The target is tubulin-specific chaperone A from Yarrowia.

Target sequence: MPSQIKIKTSALGRLIKEEKLYKQETAEQAARVEKMKANGEDEYDIKKQIEVLKDTEQMVPVMRKKIDEMKASLEGILVSMRRILGGRLGGKVTPPLVLGMKLMKR

Starting nanobody, numbered sequentially along the chain: QVQLVESGGGMVQPGGSLRLSCAASGFDVDFYNMSWVRRAPGKGPEWVSTIIAINGRINYADSVKGRFTISRDNAKNTLYLQMNSLKPEDTALYYCAARRAVGPKLHWGQGTQVTVSS

Backbone model:
């Protein structure tokens, strides 16, 4: 497998893992804020934790955008490879994203 | 395991320039809030600059604005601090620091010494 495909496939896997982690951290922080409110904690301290929550929430759509961009980049490379190999081998080829995901199979 | 290794410190005359590097391993620099913090002799830590993971938003301490530039290079997994127009009061041990937006864990390097003297 060309080193560009391996590099981008690994980067995509890290982005997907990070998106999952940010979603989990957002849920944990939201629960913390609600617990602080229920306990009657200081209003200023609650506001500070809400700001942390907002920052973490904003990471999820940023991660999704980066994931989509990396998928598009990987698909472009794999489509180019399919045209080269498909022209020489003839017949059907695996869709580029599915092939890329299979190469990352654990 | 997270590791941060600073380099690029040294002695320089006032008005000079230095570029500090922080090589990171065990995480990607784009996913952590990355900061430079300095500690002058006999003083406590002073925050210098931060680049935020989410959108790369950058903040500087007033004492360094216009003279210092923070940046990161994802391909090398490295954080940088370009220091220009250096002053004697910039003399300090400079640390690279990393943390998630949520959670208590703050990772530090061992620091690199910057000395500005006439």
């Amino acid at each position: 497998m060309p080193s560009q495909i391996k590099i981008k496939t690994s980067a995509l896997g890290r982005l997907i893992k990070e998106e999952k982690l940010y979603k989990q951290e957002t849920a944990e922080q939201a629960a913390r804020v609600e617990k602080m409110k229920a306990n009657g904690e200081d209003e200023y301290d609650i506001k500070k934790q809400i700001e942390v929550l907002k920052d973490t929430e904003q990471m999820v759509p940023v991660m999704r955008k980066k994931i989509d961009e990396m998928k598009a980049s990987l698909e472009g490379i794999l489509v180019s490879m399919r045209r080269i190999l498909g022209g020489r081998l003839g017949g059907k080829v695996t869709p580029p994203l599915v092939l890329g995901m299979k190469l990352m199979k654990r | 395991q997270v590791q941060l290794v600073e380099s690029g410190g040294g002695m320089v005359q006032p008005g000079g320039s230095l570029r500090l590097s922080c090589a990171a391993s065990g995480f990607d620099v784009d996913f952590y809030n990355m900061s430079w913090v300095r500690r002058a002799p006999g003083k406590g830590p002073e925050w210098v600059s931060t680049i935020i993971a989410i959108n790369g938003r950058i903040n500087y301490a007033d004492s360094v604005k216009g003279r210092f530039t923070i940046s990161r290079d994802n391909a090398k997994n490295t954080l940088y601090l370009q220091m220009n127009s250096l002053k004697p009061e910039d003399t300090a041990l400079y640390y690279c620091a990393a943390r998630r937006a949520v959670g208590p864990k703050l990772h530090w390097g061992q620091g690199t010494q910057v000395t500005v003297s006439s």

All structures and outcomes here come from computed models of the complex, not from measurements.

The first mutant changes Ile54 to Gly in the binder's CDR2, and predicted affinity rises. Isoleucine rests against target Gln58 and Met59, which glycine only grazes. In exchange, binder Ala53 and Asn55 gain backbone hydrogen bonds to Gln58, and Ile52 meets target Asp55. Removing the side chain probably lets the loop settle against the helix. This mutant becomes the baseline.

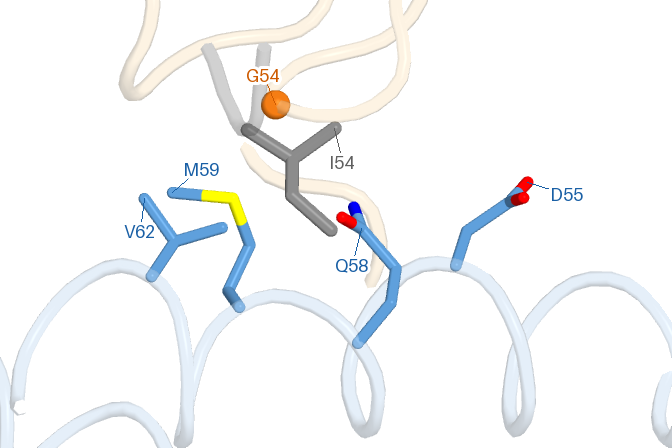
Ile54 to Gly near target Gln58 and Met59, with the old residue gray, the new one orange and the target blue. These views use one predicted model apiece and draw its polar contacts as dashes; the text follows the consensus of the predictions, so the two can differ.

Combining Asp30 to Ser in CDR1 with Ala101 to Gly in CDR3 leaves predicted affinity about level. Position 30 loses its salt bridge to target Lys66, while position 101 stays marginal. New hydrogen bonds from binder Asn55 and Val102 to target Asp55 and Glu25 may compensate. Neither mutation is kept.

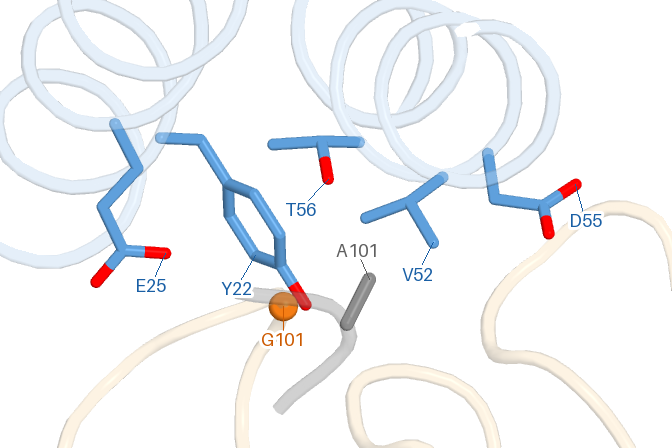
Ala101 to Gly near target Tyr22, Glu25 and Thr56.

With Phe31 to Ile and Tyr32 to Arg in CDR1, predicted affinity rises sharply. Isoleucine trades contact with target Leu15 for Glu18 and Met59. Where tyrosine only brushed target Tyr22, arginine forms a salt bridge with Glu18, and binder Asp28 gains another with target Lys66. Charge pairing plausibly helps, although this comparison cannot divide the credit. Both mutations enter the baseline.

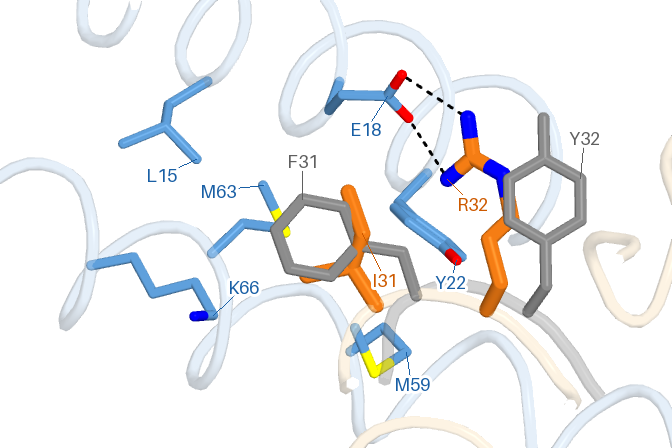
Phe31 to Ile and Tyr32 to Arg beside target Glu18, Tyr22 and Met63.

Changing Arg57 to Lys in CDR2 makes little difference to predicted affinity. Lysine loses some packing against target Glu51 but retains the salt bridges to Glu51 and Asp55, suggesting that either positive side chain suits this acidic patch. The baseline keeps arginine.

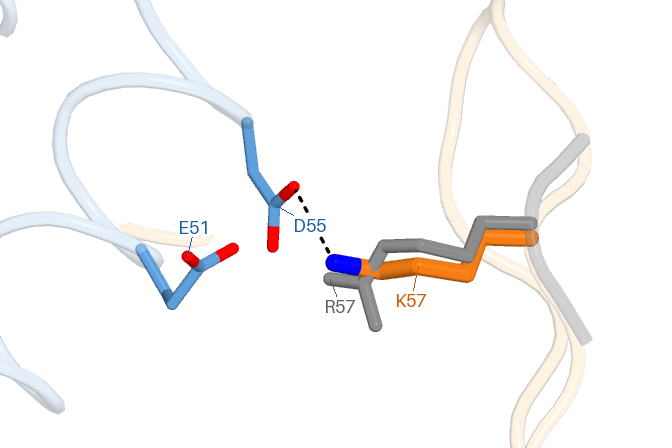
Arg57 to Lys beside target Glu51 and Asp55.

The same exchange in CDR3, Arg100 to Lys, makes predicted affinity fall steeply. Arginine lies against target Tyr22 and pairs with Glu25, whereas lysine finds no lasting contact. Binder Val102 also slips from target Gln29 and Thr56. Charge alone seems insufficient here, perhaps because arginine's flat guanidinium group can pack and hydrogen-bond at once.

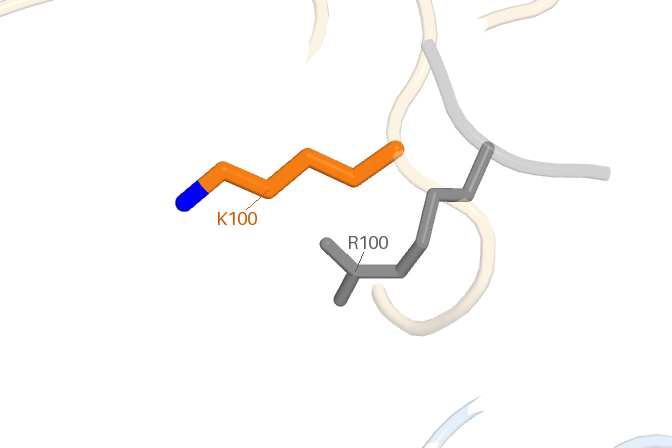
Arg100 to Lys, with the old binder superimposed on the new pose.

Predicted affinity falls sharply when Ala53 to Val accompanies Asn55 to Leu in CDR2. Valine still touches target Met59, but both backbone hydrogen bonds to target Gln58 disappear. The greasier side chains may displace the loop, and either could be responsible.

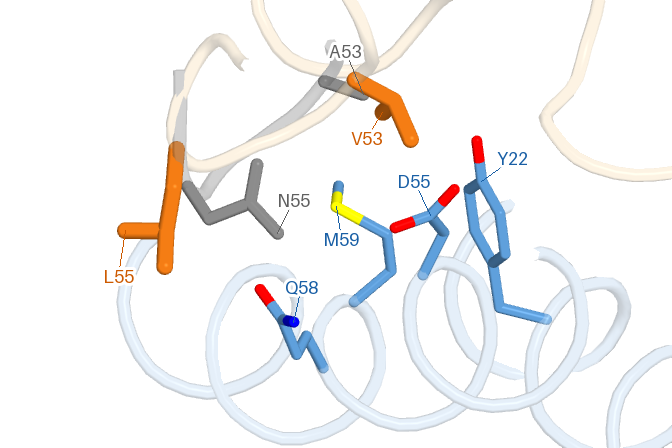
Ala53 to Val and Asn55 to Leu near target Gln58 and Met59.

Pairing Arg32 to Tyr with Val102 to Leu brings a large fall in predicted affinity. The salt bridge from position 32 to target Glu18 becomes a hydrogen bond. In CDR3, leucine keeps valine's contacts with target Glu25 and Gln29 but misses Thr56. Both loops give something up, so the cost cannot be assigned to one.

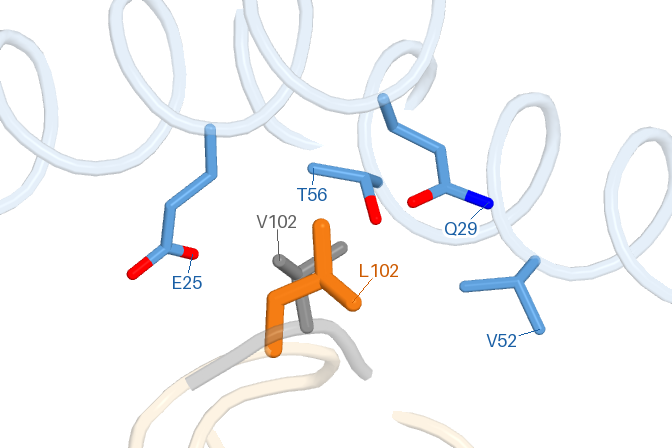
Val102 to Leu among target Glu25, Gln29 and Thr56.

For Gly26 to Glu with Arg32 to Lys, both in CDR1, predicted affinity falls far below the baseline. Beforehand, glycine skims target Arg14 and arginine pairs with target Glu18. The mutant cannot be placed reliably on the target, so its contacts offer no explanation.

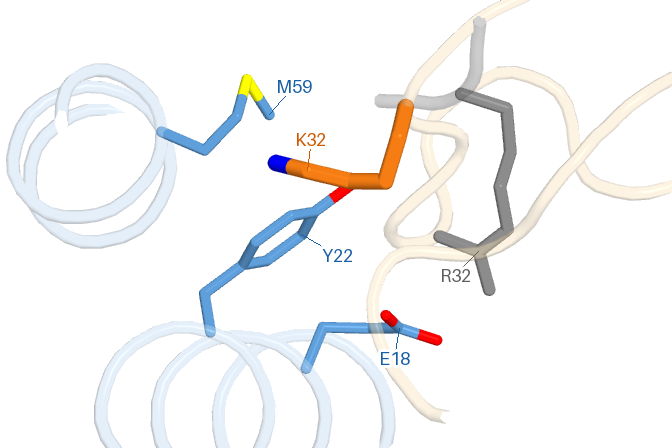
Arg32 to Lys near target Glu18 and Tyr22, with the mutant superimposed on the baseline pose.

The next mutant carries Ile31 to Gln and Gly103 to Ser, and predicted affinity rises. Glutamine gives up packing against target Met59 and Lys66 but adds a hydrogen bond to Glu18, which isoleucine's hydrocarbon side chain cannot make. In CDR3, serine hardly reaches target Glu25, much like glycine. Elsewhere, binder Asp28, Asn55 and Arg100 add contacts with target Lys66, Asp55 and Leu21, respectively. Neither mutation is tested alone, and both join the baseline.

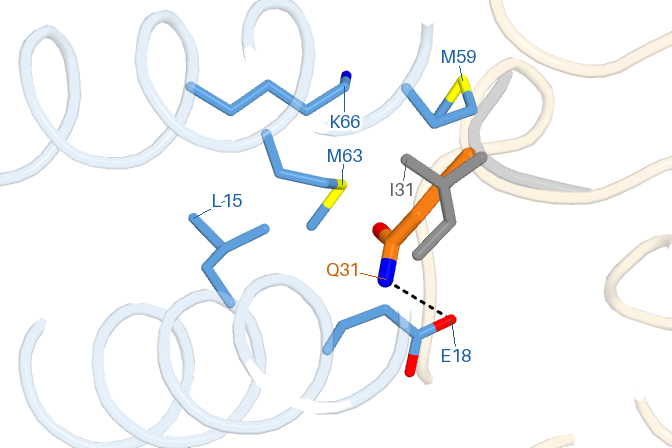
Ile31 to Gln near target Glu18, Met59 and Met63.

On its own, Arg32 to His causes a steep fall in predicted affinity. The salt bridge to target Glu18 gives way to a hydrogen bond, the binder shifts, and its Gln31 and Val102 lose some packing. Histidine is shorter and mostly uncharged, which suggests that arginine's reach and charge matter here.

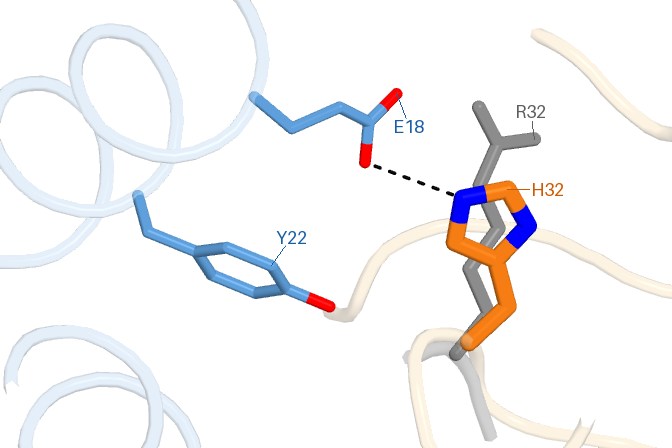
Arg32 to His beside target Glu18 and Tyr22.

When Arg32 to His comes with Ser103 to Lys, predicted affinity again falls sharply. Lysine makes closer contact with target Glu25 than serine does, though without a salt bridge, while histidine scarcely reaches target Glu18. The added CDR3 contact apparently cannot replace the lost charge pair.

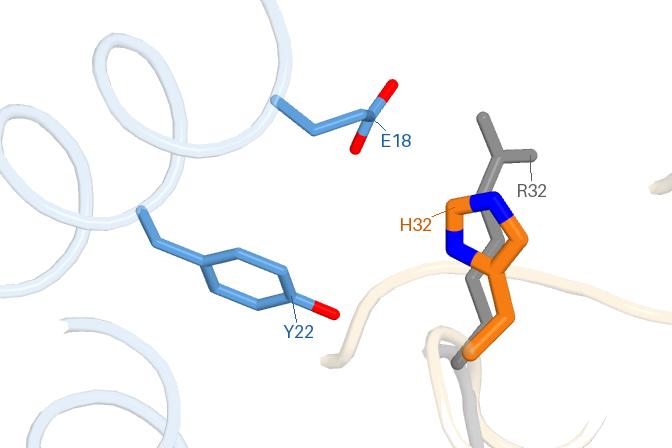
Arg32 to His in the double mutant, near target Glu18 and Tyr22.

After Asp28 to Tyr in CDR1, predicted affinity falls. The ring lies against target Leu15 and Lys66, but the salt bridge to that lysine is gone, as is the hydrogen bond from binder Asn55 to target Asp55. A complementary charge seems worth more here than extra hydrophobic surface.

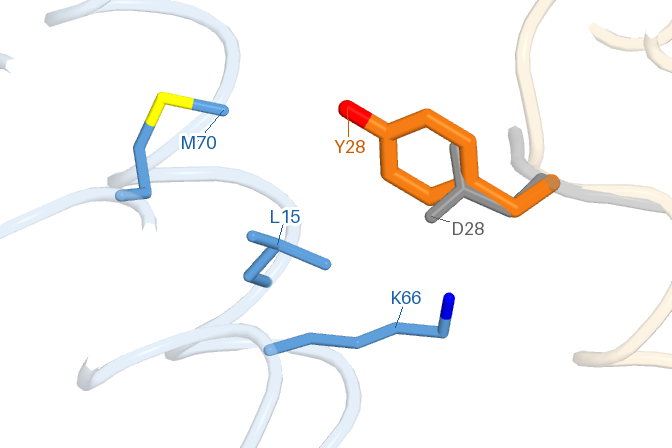
Asp28 to Tyr near target Leu15, Lys66 and Met70.

Together, Arg32 to Tyr and Asn55 to Gly produce a large fall in predicted affinity. They remove side chains that engage target Glu18 from CDR1 and target Asp55 and Gln58 from CDR2. Two attachment points may be weakened at once, but the modeled complex is too uncertain to show this.

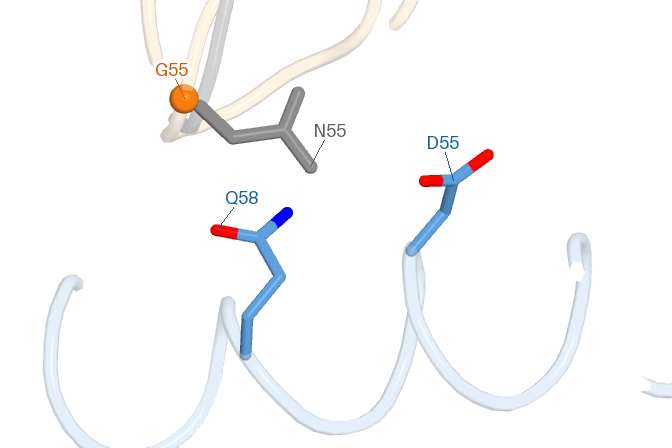
Asn55 to Gly near target Asp55 and Gln58, with the mutant overlaid on the baseline pose.

With Gln31 to Ile and Arg32 to Tyr, predicted affinity falls. Isoleucine regains target Met59 and Lys66 but forfeits the hydrogen bond to Glu18. Tyrosine touches and hydrogen-bonds to that glutamate without offering an opposite charge, so the acidic side chain is probably less well satisfied.

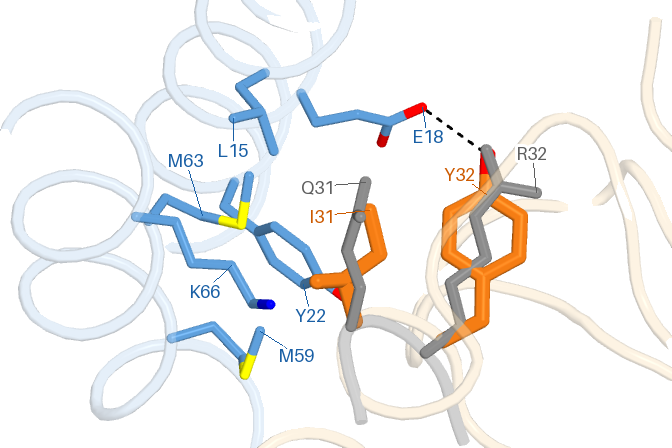
Gln31 to Ile and Arg32 to Tyr around target Glu18, Tyr22 and Met63.

A mutant bearing Arg32 to Leu and Asn55 to Asp falls steeply in predicted affinity. Leucine cannot replace the salt bridge to target Glu18, and aspartate would put a negative charge where asparagine hydrogen-bonds to target Asp55. Repulsion is plausible, but no dependable pose emerges to support it.

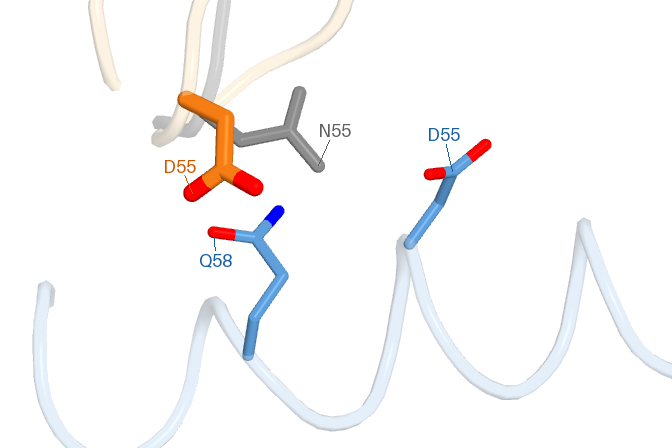
Asn55 to Asp near target Asp55 and Gln58, with the mutant placed on the baseline pose.

The single mutation Val102 to Lys makes predicted affinity fall sharply. Lysine hydrogen-bonds to target Gln29 and reaches Val52, yet loses valine's contact with Thr56. It also brings its positive charge close to the target's own Arg32, and that repulsion may outweigh the new contacts.

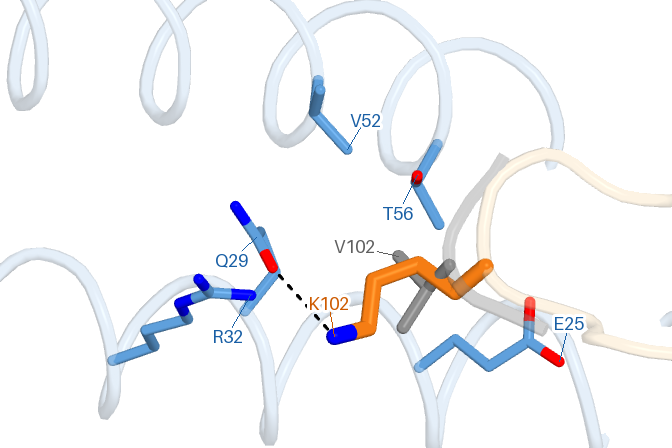
Val102 to Lys among target Gln29, Arg32, Val52 and Thr56.

Changing Ile52 to Leu along with Gly54 to Ala gives a large fall in predicted affinity. Alanine presses against target Gln58 and Met59, leucine nearly loses target Asp55, and binder Ala53 loses its backbone hydrogen bond to Gln58. This echoes the starting Ile54 and suggests that a side chain there holds the loop away, although leucine may share the blame.

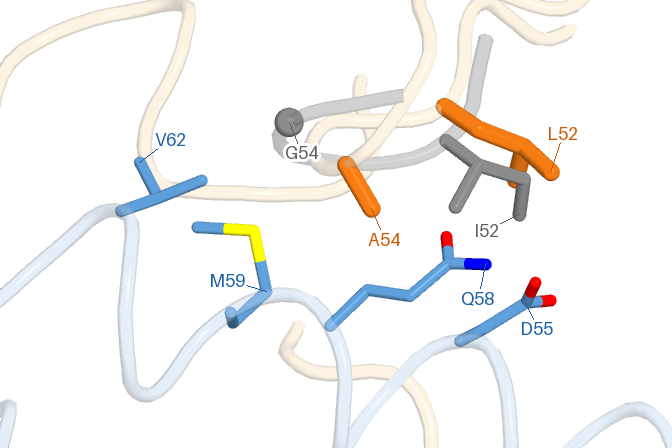
Ile52 to Leu and Gly54 to Ala beside target Asp55, Gln58 and Met59.

Predicted affinity falls for Gln31 to Ile combined with Arg100 to Glu. Position 31 loses its hydrogen bonds to target Glu18 and Tyr22. Glutamate holds no stable contact where arginine bridged target Glu18 and Glu25, as expected of an acid facing acids. The contacts do not explain why this fall is smaller than that of Arg100 to Lys against its own baseline.

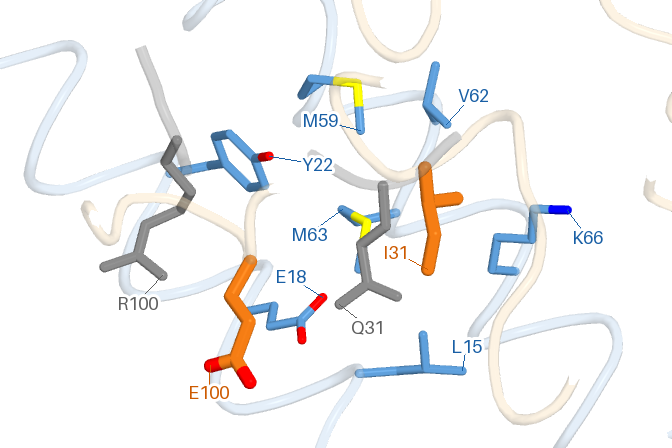
Gln31 to Ile and Arg100 to Glu, with target Glu18, Tyr22 and Met63.

With Ile52 to Arg and Asn55 to Ser, predicted affinity falls steeply. Arginine makes a new salt bridge to target Asp55, but serine lacks asparagine's hydrogen bonds to target Asp55 and Gln58, and binder Arg57 parts from target Glu51. One added charge pair appears to be poor payment for a disrupted network.

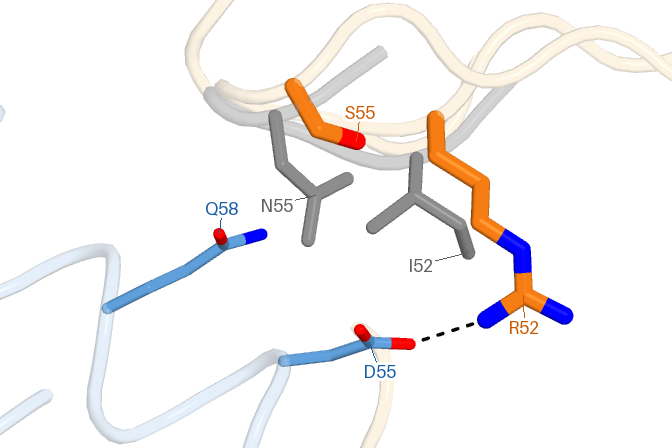
Ile52 to Arg and Asn55 to Ser beside target Asp55 and Gln58.

The best design overall is the baseline carrying Phe31 to Gln, Tyr32 to Arg, Ile54 to Gly and Gly103 to Ser. Its predicted affinity is far above that of the start, and its interface is modeled with confidence.

Final sequence: QVQLVESGGGMVQPGGSLRLSCAASGFDVDQRNMSWVRRAPGKGPEWVSTIIAGNGRINYADSVKGRFTISRDNAKNTLYLQMNSLKPEDTALYYCAARRAVSPKLHWGQGTQVTVSS

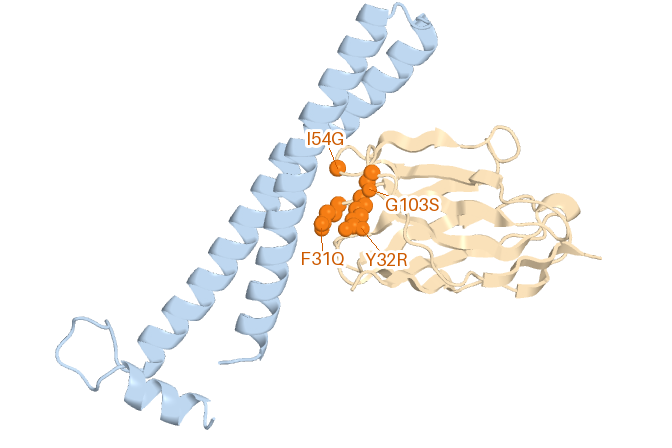
The final complex, with the target pale blue, the binder pale orange and side chains that differ from the start as orange spheres.

The predictions favor a binder that matches the charges on this largely acidic helical surface. In CDR1, that means Arg32 and the polar Gln31 facing target Glu18, with Asp28 and the apparently more tolerant Asp30 facing target Lys66. In CDR2, they favor Gly54 flanked by Ile52, Ala53 and Asn55, an arrangement that allows backbone hydrogen bonds to target Gln58, plus arginine or lysine at position 57 for target Glu51 and Asp55. In CDR3, they favor Arg100 against target Glu18, Tyr22 and Glu25, and the compact, uncharged Val102 against target Gln29 and Thr56. They disfavor replacing the binder's Arg32 or Arg100, adding bulk at the tip of CDR2, placing a positive charge at position 102, and trading the salt bridge of Asp28 for hydrophobic packing.